An arginine on a loop of the target, a phage protein, sits at the heart of this binding site. Both chains of the starting antibody Fv close around it, offering packing, hydrogen bonds and a salt bridge.

Target sequence: MAYSYEVVRPFVDAEDNKPYEVGDIYPTDITDERITQLLHADNRYNKQYIKLVVDSKNTKAELIEIAHKHGIEVSENDTKADILDTLEG

Starting design: VH: EVQLQQSGAEIVRSGASVKLSCAASGFTYTNILVHWVKQRPEQGLEWIGWISIGSGVTAYAPKFQGKATMTADTSSNTAYLQLSRLTSEDTAVYFCNGVVVEEGTYLLDYWGQGTTLTVSS VL: DVLMTQTPLSLPVSLGDQASISCRSSQSYVNSKAEIALEWYLQKPGQSPKLLIYKNSDRASGVPDRFSGSGSGTDFTLKISRVEAEDLGVYYCFQVQDSYETFGGGTKLEIK

Structure prediction before any mutation:
Amino acid sequence: MAYSYEVVRPFVDAEDNKPYEVGDIYPTDITDERITQLLHADNRYNKQYIKLVVDSKNTKAELIEIAHKHGIEVSENDTKADILDTLEG
Amino acid sequence: EVQLQQSGAEIVRSGASVKLSCAASGFTYTNILVHWVKQRPEQGLEWIGWISIGSGVTAYAPKFQGKATMTADTSSNTAYLQLSRLTSEDTAVYFCNGVVVEEGTYLLDYWGQGTTLTVSS
Amino acid sequence: DVLMTQTPLSLPVSLGDQASISCRSSQSYVNSKAEIALEWYLQKPGQSPKLLIYKNSDRASGVPDRFSGSGSGTDFTLKISRVEAEDLGVYYCFQVQDSYETFGGGTKLEIK
């Protein structure tokens, strides 16, 4: 199961105090709460800072697991390609 | 009418816990963040953290991790602040602040009236 | 941890004076494209705080134009062009760093 995070909005990370610029890779070793804050824009200004990046090397089952981990709805009836499109939003 | 109604003043013994509430009414937004702010007597404002009423997601200031626990009840549109192992340093007024911002513009910024907590020895 | 340092701690004025309050964020990345979105709040005696300025310089609804915010990077200033009695109280700068939030220590505006 392989995924990464890519920065989509510049910020200085409150937890590690490092600056991040658009296109940077953000660490994947973060809490579910941090994912919701940064990926799902659950913060004061409602800003998304990172996006999820996946590729076709994952199996369909792995992509569904990645979706579940990130609170993203997908159907087992969707094709692998459809799930990839949903995850990369 | 939009309102944030906070629970009444509390006097609590050192070492105990307390749970303060902030009830939101008159809102049509589902993405309200409720912030908790502490103010000791004659001192400045300290941000404790925020909780999203809709999702229950939180963020805490490092100083308050382990001291404060925020929860929410979406059915009553109420946020809660629990403070544990109380000491005299927890004696303060606690404000709640309901915030909705979209594309850099404030859609909602309302403050509760504050709840006075007194921790007795 | 971002620290917000306000100066001065106390600012005695006469009514009609210009007042200037400074706020500095410990977040200092010269070449970063990340912007500090600074806000200013006023807390009058016995009241809850009230938003005055957001996005560094935008006045909140109902805030008189004698209040102006400026600054960039890590250094910000709130100016009051002609202090009125209703302006007395404690001013706080406030910064959001992605999901974490920080108030400055406050500046008390008071009559000489």

Antibody residues carry HC (heavy chain) or LC (light chain) and are numbered sequentially along each chain. Unprefixed residues, such as that arginine, R44, belong to the target. Every structure and effect here is computed, and none comes from measurement. Each variant is compared with the reference, the best design so far.

## Variant 1: HC S55T

HC S55, in CDR-H2, hydrogen-bonds to D42. Threonine here is predicted to be neutral for binding. It keeps the hydroxyl and the bond, and its extra methyl seems to add nothing.

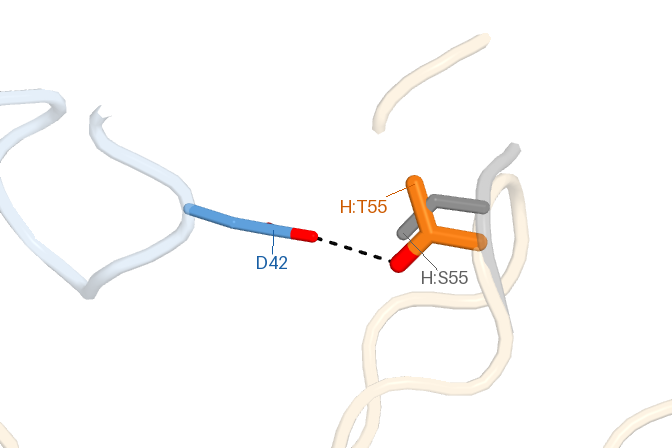
HC S55T beside D42, with the old side chain gray, the new one orange and the target residue blue. The close-ups each come from a single predicted structure, whose polar contacts are dashed; the discussion ignores those that don't recur across predictions.

## Variant 2: LC Q27F

LC Q27, in CDR-L1, rests against V12. With phenylalanine, the modelled affinity stays about where it was. The ring also lies on V12, while changes elsewhere may cancel out: LC E35 gains a salt bridge to K47, but hydrogen bonds to the backbones of V12 and N17 disappear.

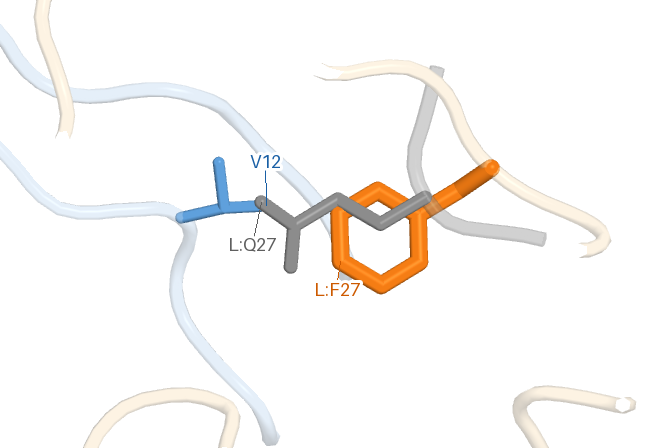
LC Q27F next to target V12.

## Variant 3: LC Q97L

LC Q97, in CDR-L3, hydrogen-bonds to the V12 backbone and touches A14. Leucine is expected to lower affinity for the target. No reliable bound structure emerges, but leucine's inability to replace the amide's hydrogen bond is a plausible cause.

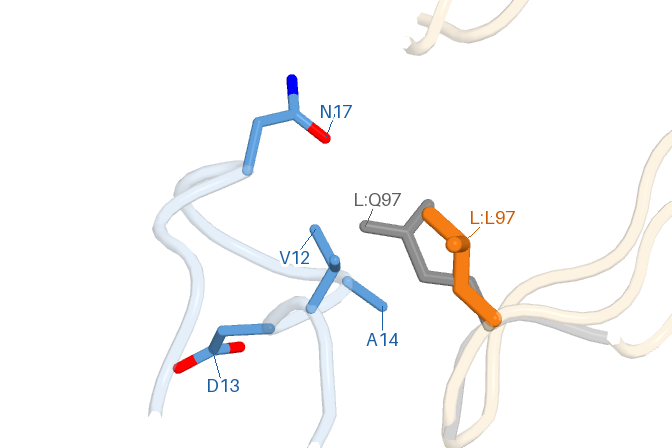
LC Q97L with target V12, D13, A14 and N17.

## Variant 4: LC S99V

LC S99, also in CDR-L3, lies against Q37 and hydrogen-bonds to it. Valine is predicted to be favorable for binding, and this variant becomes the reference.

Valine gives up the bond but stays against Q37, perhaps fitting the nonpolar part of that side chain better. Elsewhere, LC D98 settles onto A14 and LC E35 pairs with K47, while LC Y29 loses its contacts, so the benefit may not be purely local.

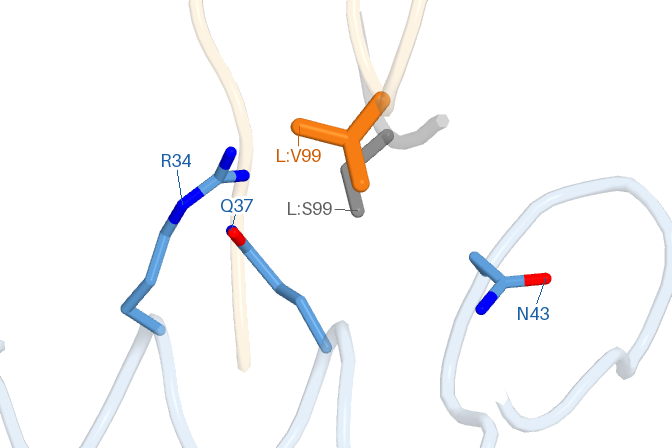
LC S99V with target R34, Q37 and N43.

## Variant 5: LC A34G + LC V99P

LC A34, in CDR-L1, touches P10 and F11, and LC V99 meets Q37. With both substitutions, the computed affinity falls sharply, and the binder cannot be placed with confidence. Glycine removes a packing methyl and proline constrains the backbone; either could be responsible.

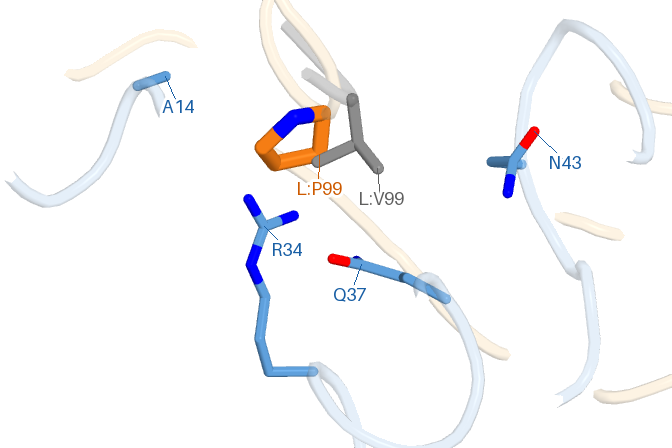
LC V99P with target A14, R34, Q37 and N43.

## Variant 6: HC V101L

HC V101, in CDR-H3, leans on Y45. Leucine is expected to leave affinity essentially intact. It keeps that contact, while HC L107 reaches Y45 and LC Y41 replaces HC Y106 as a hydrogen-bond partner of R44. The exchange appears to be an even one.

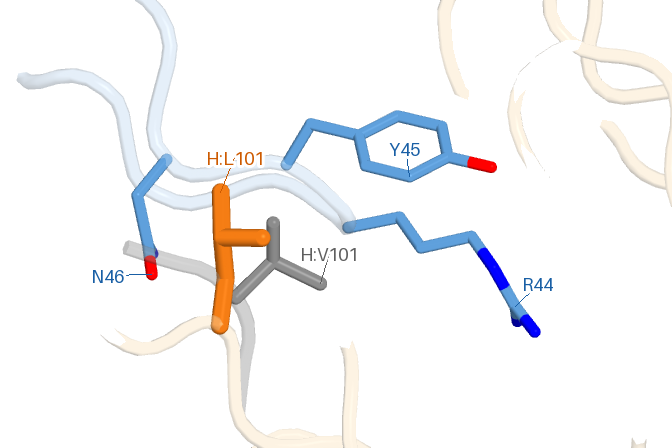
HC V101L with target R44, Y45 and N46.

## Variant 7: HC S55D + LC D98Q

HC S55 bonds to D42. LC D98, in CDR-L3, forms a salt bridge with R34 and bonds to the A14 backbone, although it lies near the like-charged D13. The pair is predicted to be strongly unfavorable for binding.

There is no trustworthy pose to inspect. Aspartate may repel D42, and glutamine, while easing any repulsion from D13, would forfeit the salt bridge.

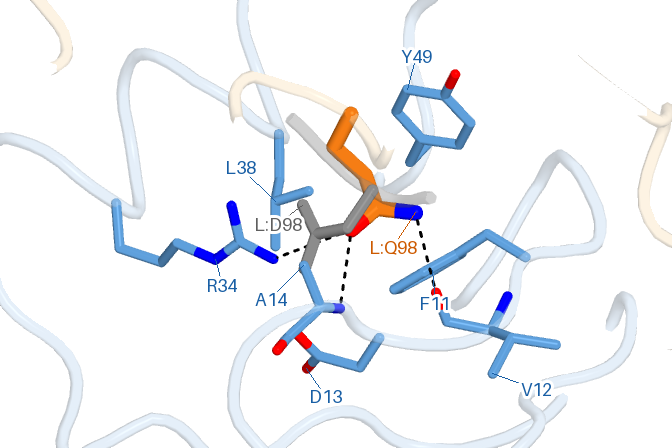
LC D98Q amid target residues including D13, A14, R34 and Y49.

## Variant 8: HC L33A + HC V99I

HC L33, in CDR-H1, covers N43 and R44, while HC V99, in CDR-H3, also presses on R44. With these substitutions, the modelled affinity drops steeply and the docking becomes uncertain. Alanine may leave a gap, or isoleucine may crowd the arginine.

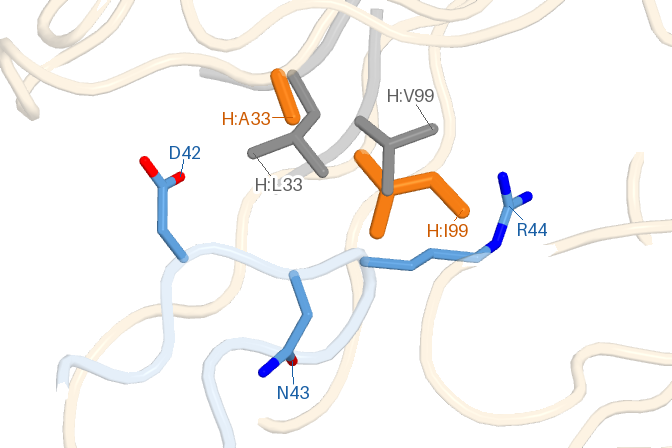
HC L33A + HC V99I with target D42, N43 and R44.

## Variant 9: LC D98Y + LC V99D

LC D98 holds R34 and A14, and neighboring LC V99 touches Q37. The combination is expected to lower affinity greatly. No convincing complex forms in the model. A bulky tyrosine cannot make the salt bridge, and an acid one position along apparently fails to compensate.

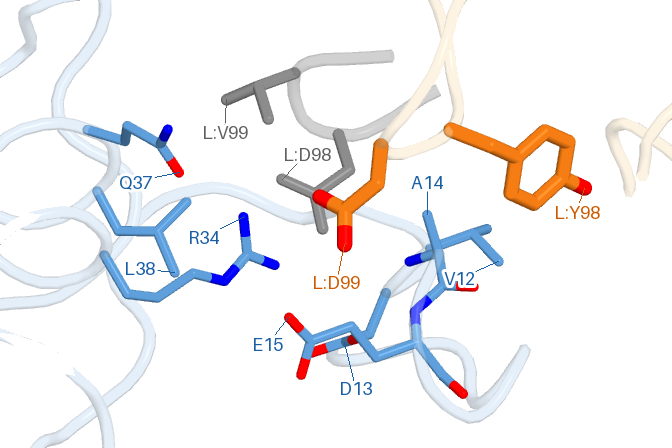
LC D98Y + LC V99D laid onto the reference pose, near target D13, A14, R34 and Q37.

## Variant 10: HC L33D + HC W50T

HC L33 contacts N43 and R44, and HC W50, in CDR-H2, spans Q37 and N43. Replacing both is predicted to be highly unfavorable for binding, and the pose is unresolved. An acid near R44 might seem attractive, but trading two large nonpolar side chains for small polar ones probably sacrifices too much packing.

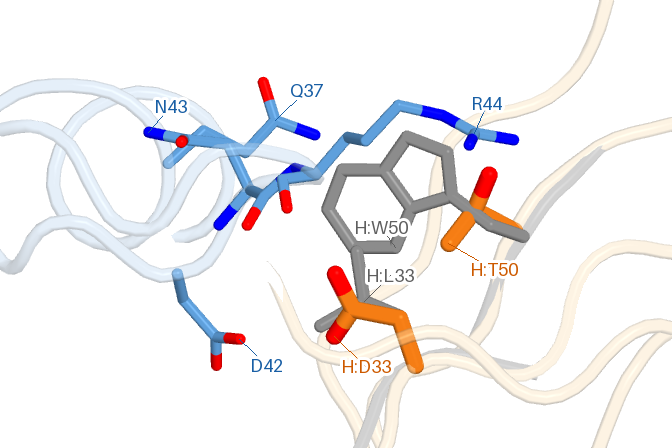
HC L33D + HC W50T laid onto the reference pose, with target Q37, D42, N43 and R44.

## Variant 11: HC V101I

HC V101 sits against Y45. With isoleucine, the computed affinity falls. The new residue touches both Y45 and R44, so lost contact is not the explanation. Since the equally large leucine is tolerated, shape may matter: isoleucine branches nearer the backbone and could direct its extra bulk awkwardly toward R44.

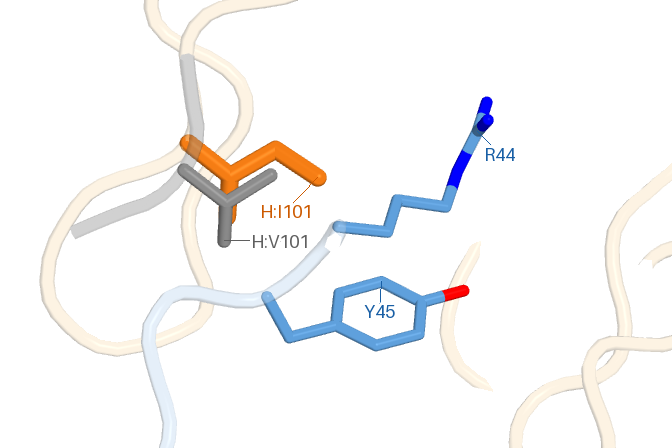
HC V101I with target R44 and Y45.

## Variant 12: HC V101D + LC S32G

HC V101 contacts Y45, whereas LC S32, in CDR-L1, only grazes V12, P19 and E21. Together, the substitutions are expected to lower affinity.

The aspartate keeps Y45 and gains a salt bridge to K47, but glycine makes no lasting contact and LC K33 lets go of E21. A looser CDR-L1, or the cost of partly burying a charge, may outweigh the new bridge.

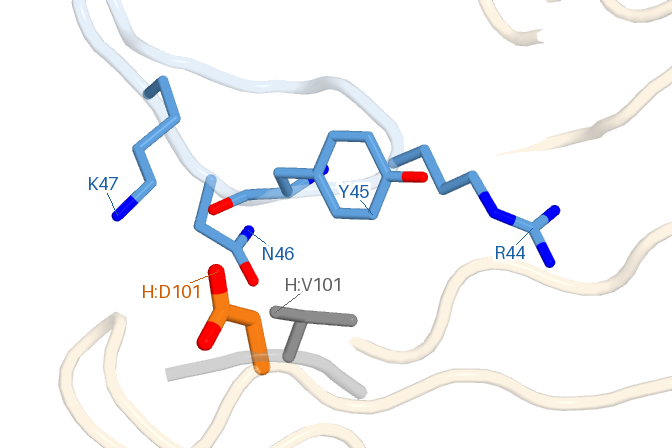
HC V101D with target R44, Y45, N46 and K47.

## Variant 13: HC Y106E + LC A37S

HC Y106, in CDR-H3, hydrogen-bonds to R44 and touches Y45, which LC A37 in CDR-L1 also meets. The pair is predicted to be favorable for binding, and both join LC S99V in the reference.

Serine stays against Y45, while glutamate finds no stable partner on the target. HC V101 reaches N46, HC L107 meets Y45, and LC Y41 bonds to R44. The latter two contacts also appear in variant 6 without benefit, so the cause is unclear and neither substitution can take sole credit.

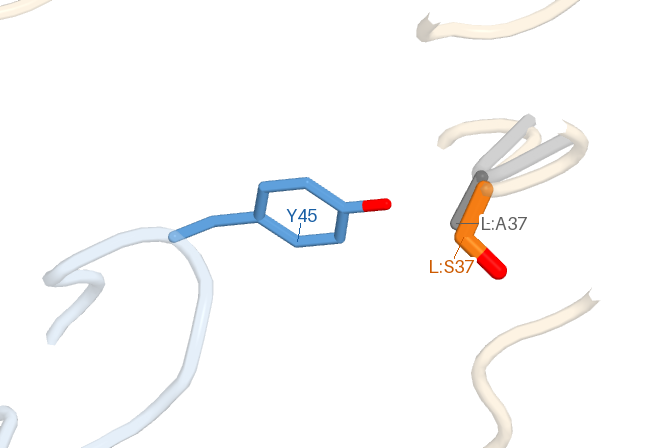
LC A37S beside target Y45.

## Variant 14: HC V101L

In the updated reference, HC V101 touches both Y45 and N46. With leucine, the predicted affinity again barely moves, so valine stays. Both contacts persist, suggesting that either side chain covers this patch adequately.

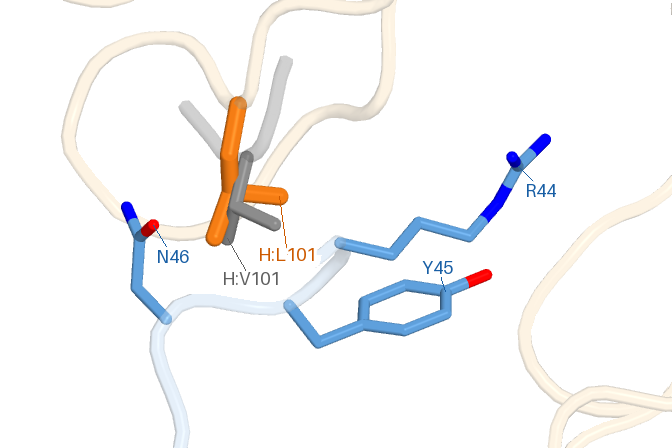
HC V101L alongside target R44, Y45 and N46.

## Variant 15: HC T58H

HC T58, in CDR-H2, hydrogen-bonds to E33 and, through its backbone, to Q37. Histidine is expected to raise affinity, and it is carried forward.

Both bonds survive, and the imidazole may be a better partner for the E33 carboxylate. Distant changes could contribute too: LC Q97 bonds to the V12 backbone, LC Y100 bonds to E15 and LC D98 meets Y49, although HC V57 and HC V101 lose some packing.

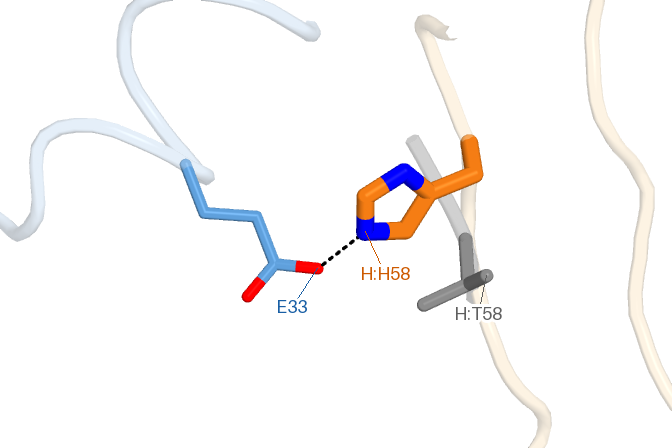
HC T58H beside target E33.

## Variant 16: HC S52W + LC S37A

HC S52, in CDR-H2, hydrogen-bonds to D42, and LC S37 touches Y45. This pair is predicted to be very unfavorable for binding and yields no dependable pose. Tryptophan may be too bulky beside D42, but its effect cannot be separated from the return to alanine.

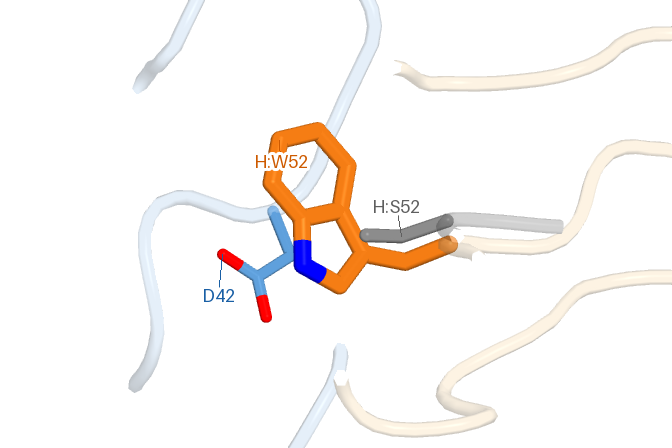
HC S52W beside target D42.

## What the predictions favor

The best design carries HC T58H + HC Y106E + LC A37S + LC S99V. It is predicted to bind far better than the starting design, with moderate confidence in the modelled interface.

Final design: VH: EVQLQQSGAEIVRSGASVKLSCAASGFTYTNILVHWVKQRPEQGLEWIGWISIGSGVHAYAPKFQGKATMTADTSSNTAYLQLSRLTSEDTAVYFCNGVVVEEGTELLDYWGQGTTLTVSS VL: DVLMTQTPLSLPVSLGDQASISCRSSQSYVNSKAEISLEWYLQKPGQSPKLLIYKNSDRASGVPDRFSGSGSGTDFTLKISRVEAEDLGVYYCFQVQDVYETFGGGTKLEIK

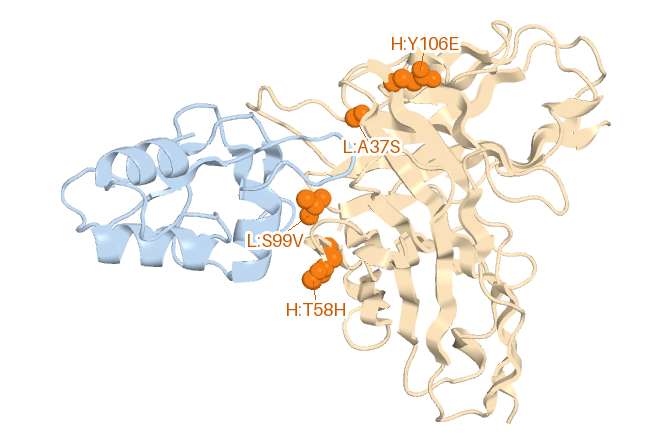
The final complex, with the target pale blue, the binder pale orange and the substituted side chains as orange spheres.

The predictions favor a snug enclosure for R44: nonpolar walls from HC L33, HC V99 and LC F94, acids at LC E39 and LC E101, and hydrogen bonds from HC H35 and LC Y41. Beside it, HC W50 covers N43, and Y45 suits valine or leucine at HC 101, but not isoleucine.

Around this core, they favor small hydroxyl side chains at HC 52 and HC 55 facing D42, and glutamine at LC 97 for the V12 backbone. Along the target helix, the preferred partners are histidine at HC 58 for E33, aspartate at LC 98 for R34 and valine at LC 99 for Q37.

The paired substitutions give less certain warnings: avoid bulk or negative charge beside D42, reduced packing around N43 and R44, new glycines in CDR-L1, proline or aspartate at LC 99, and loss of the salt bridge to R34.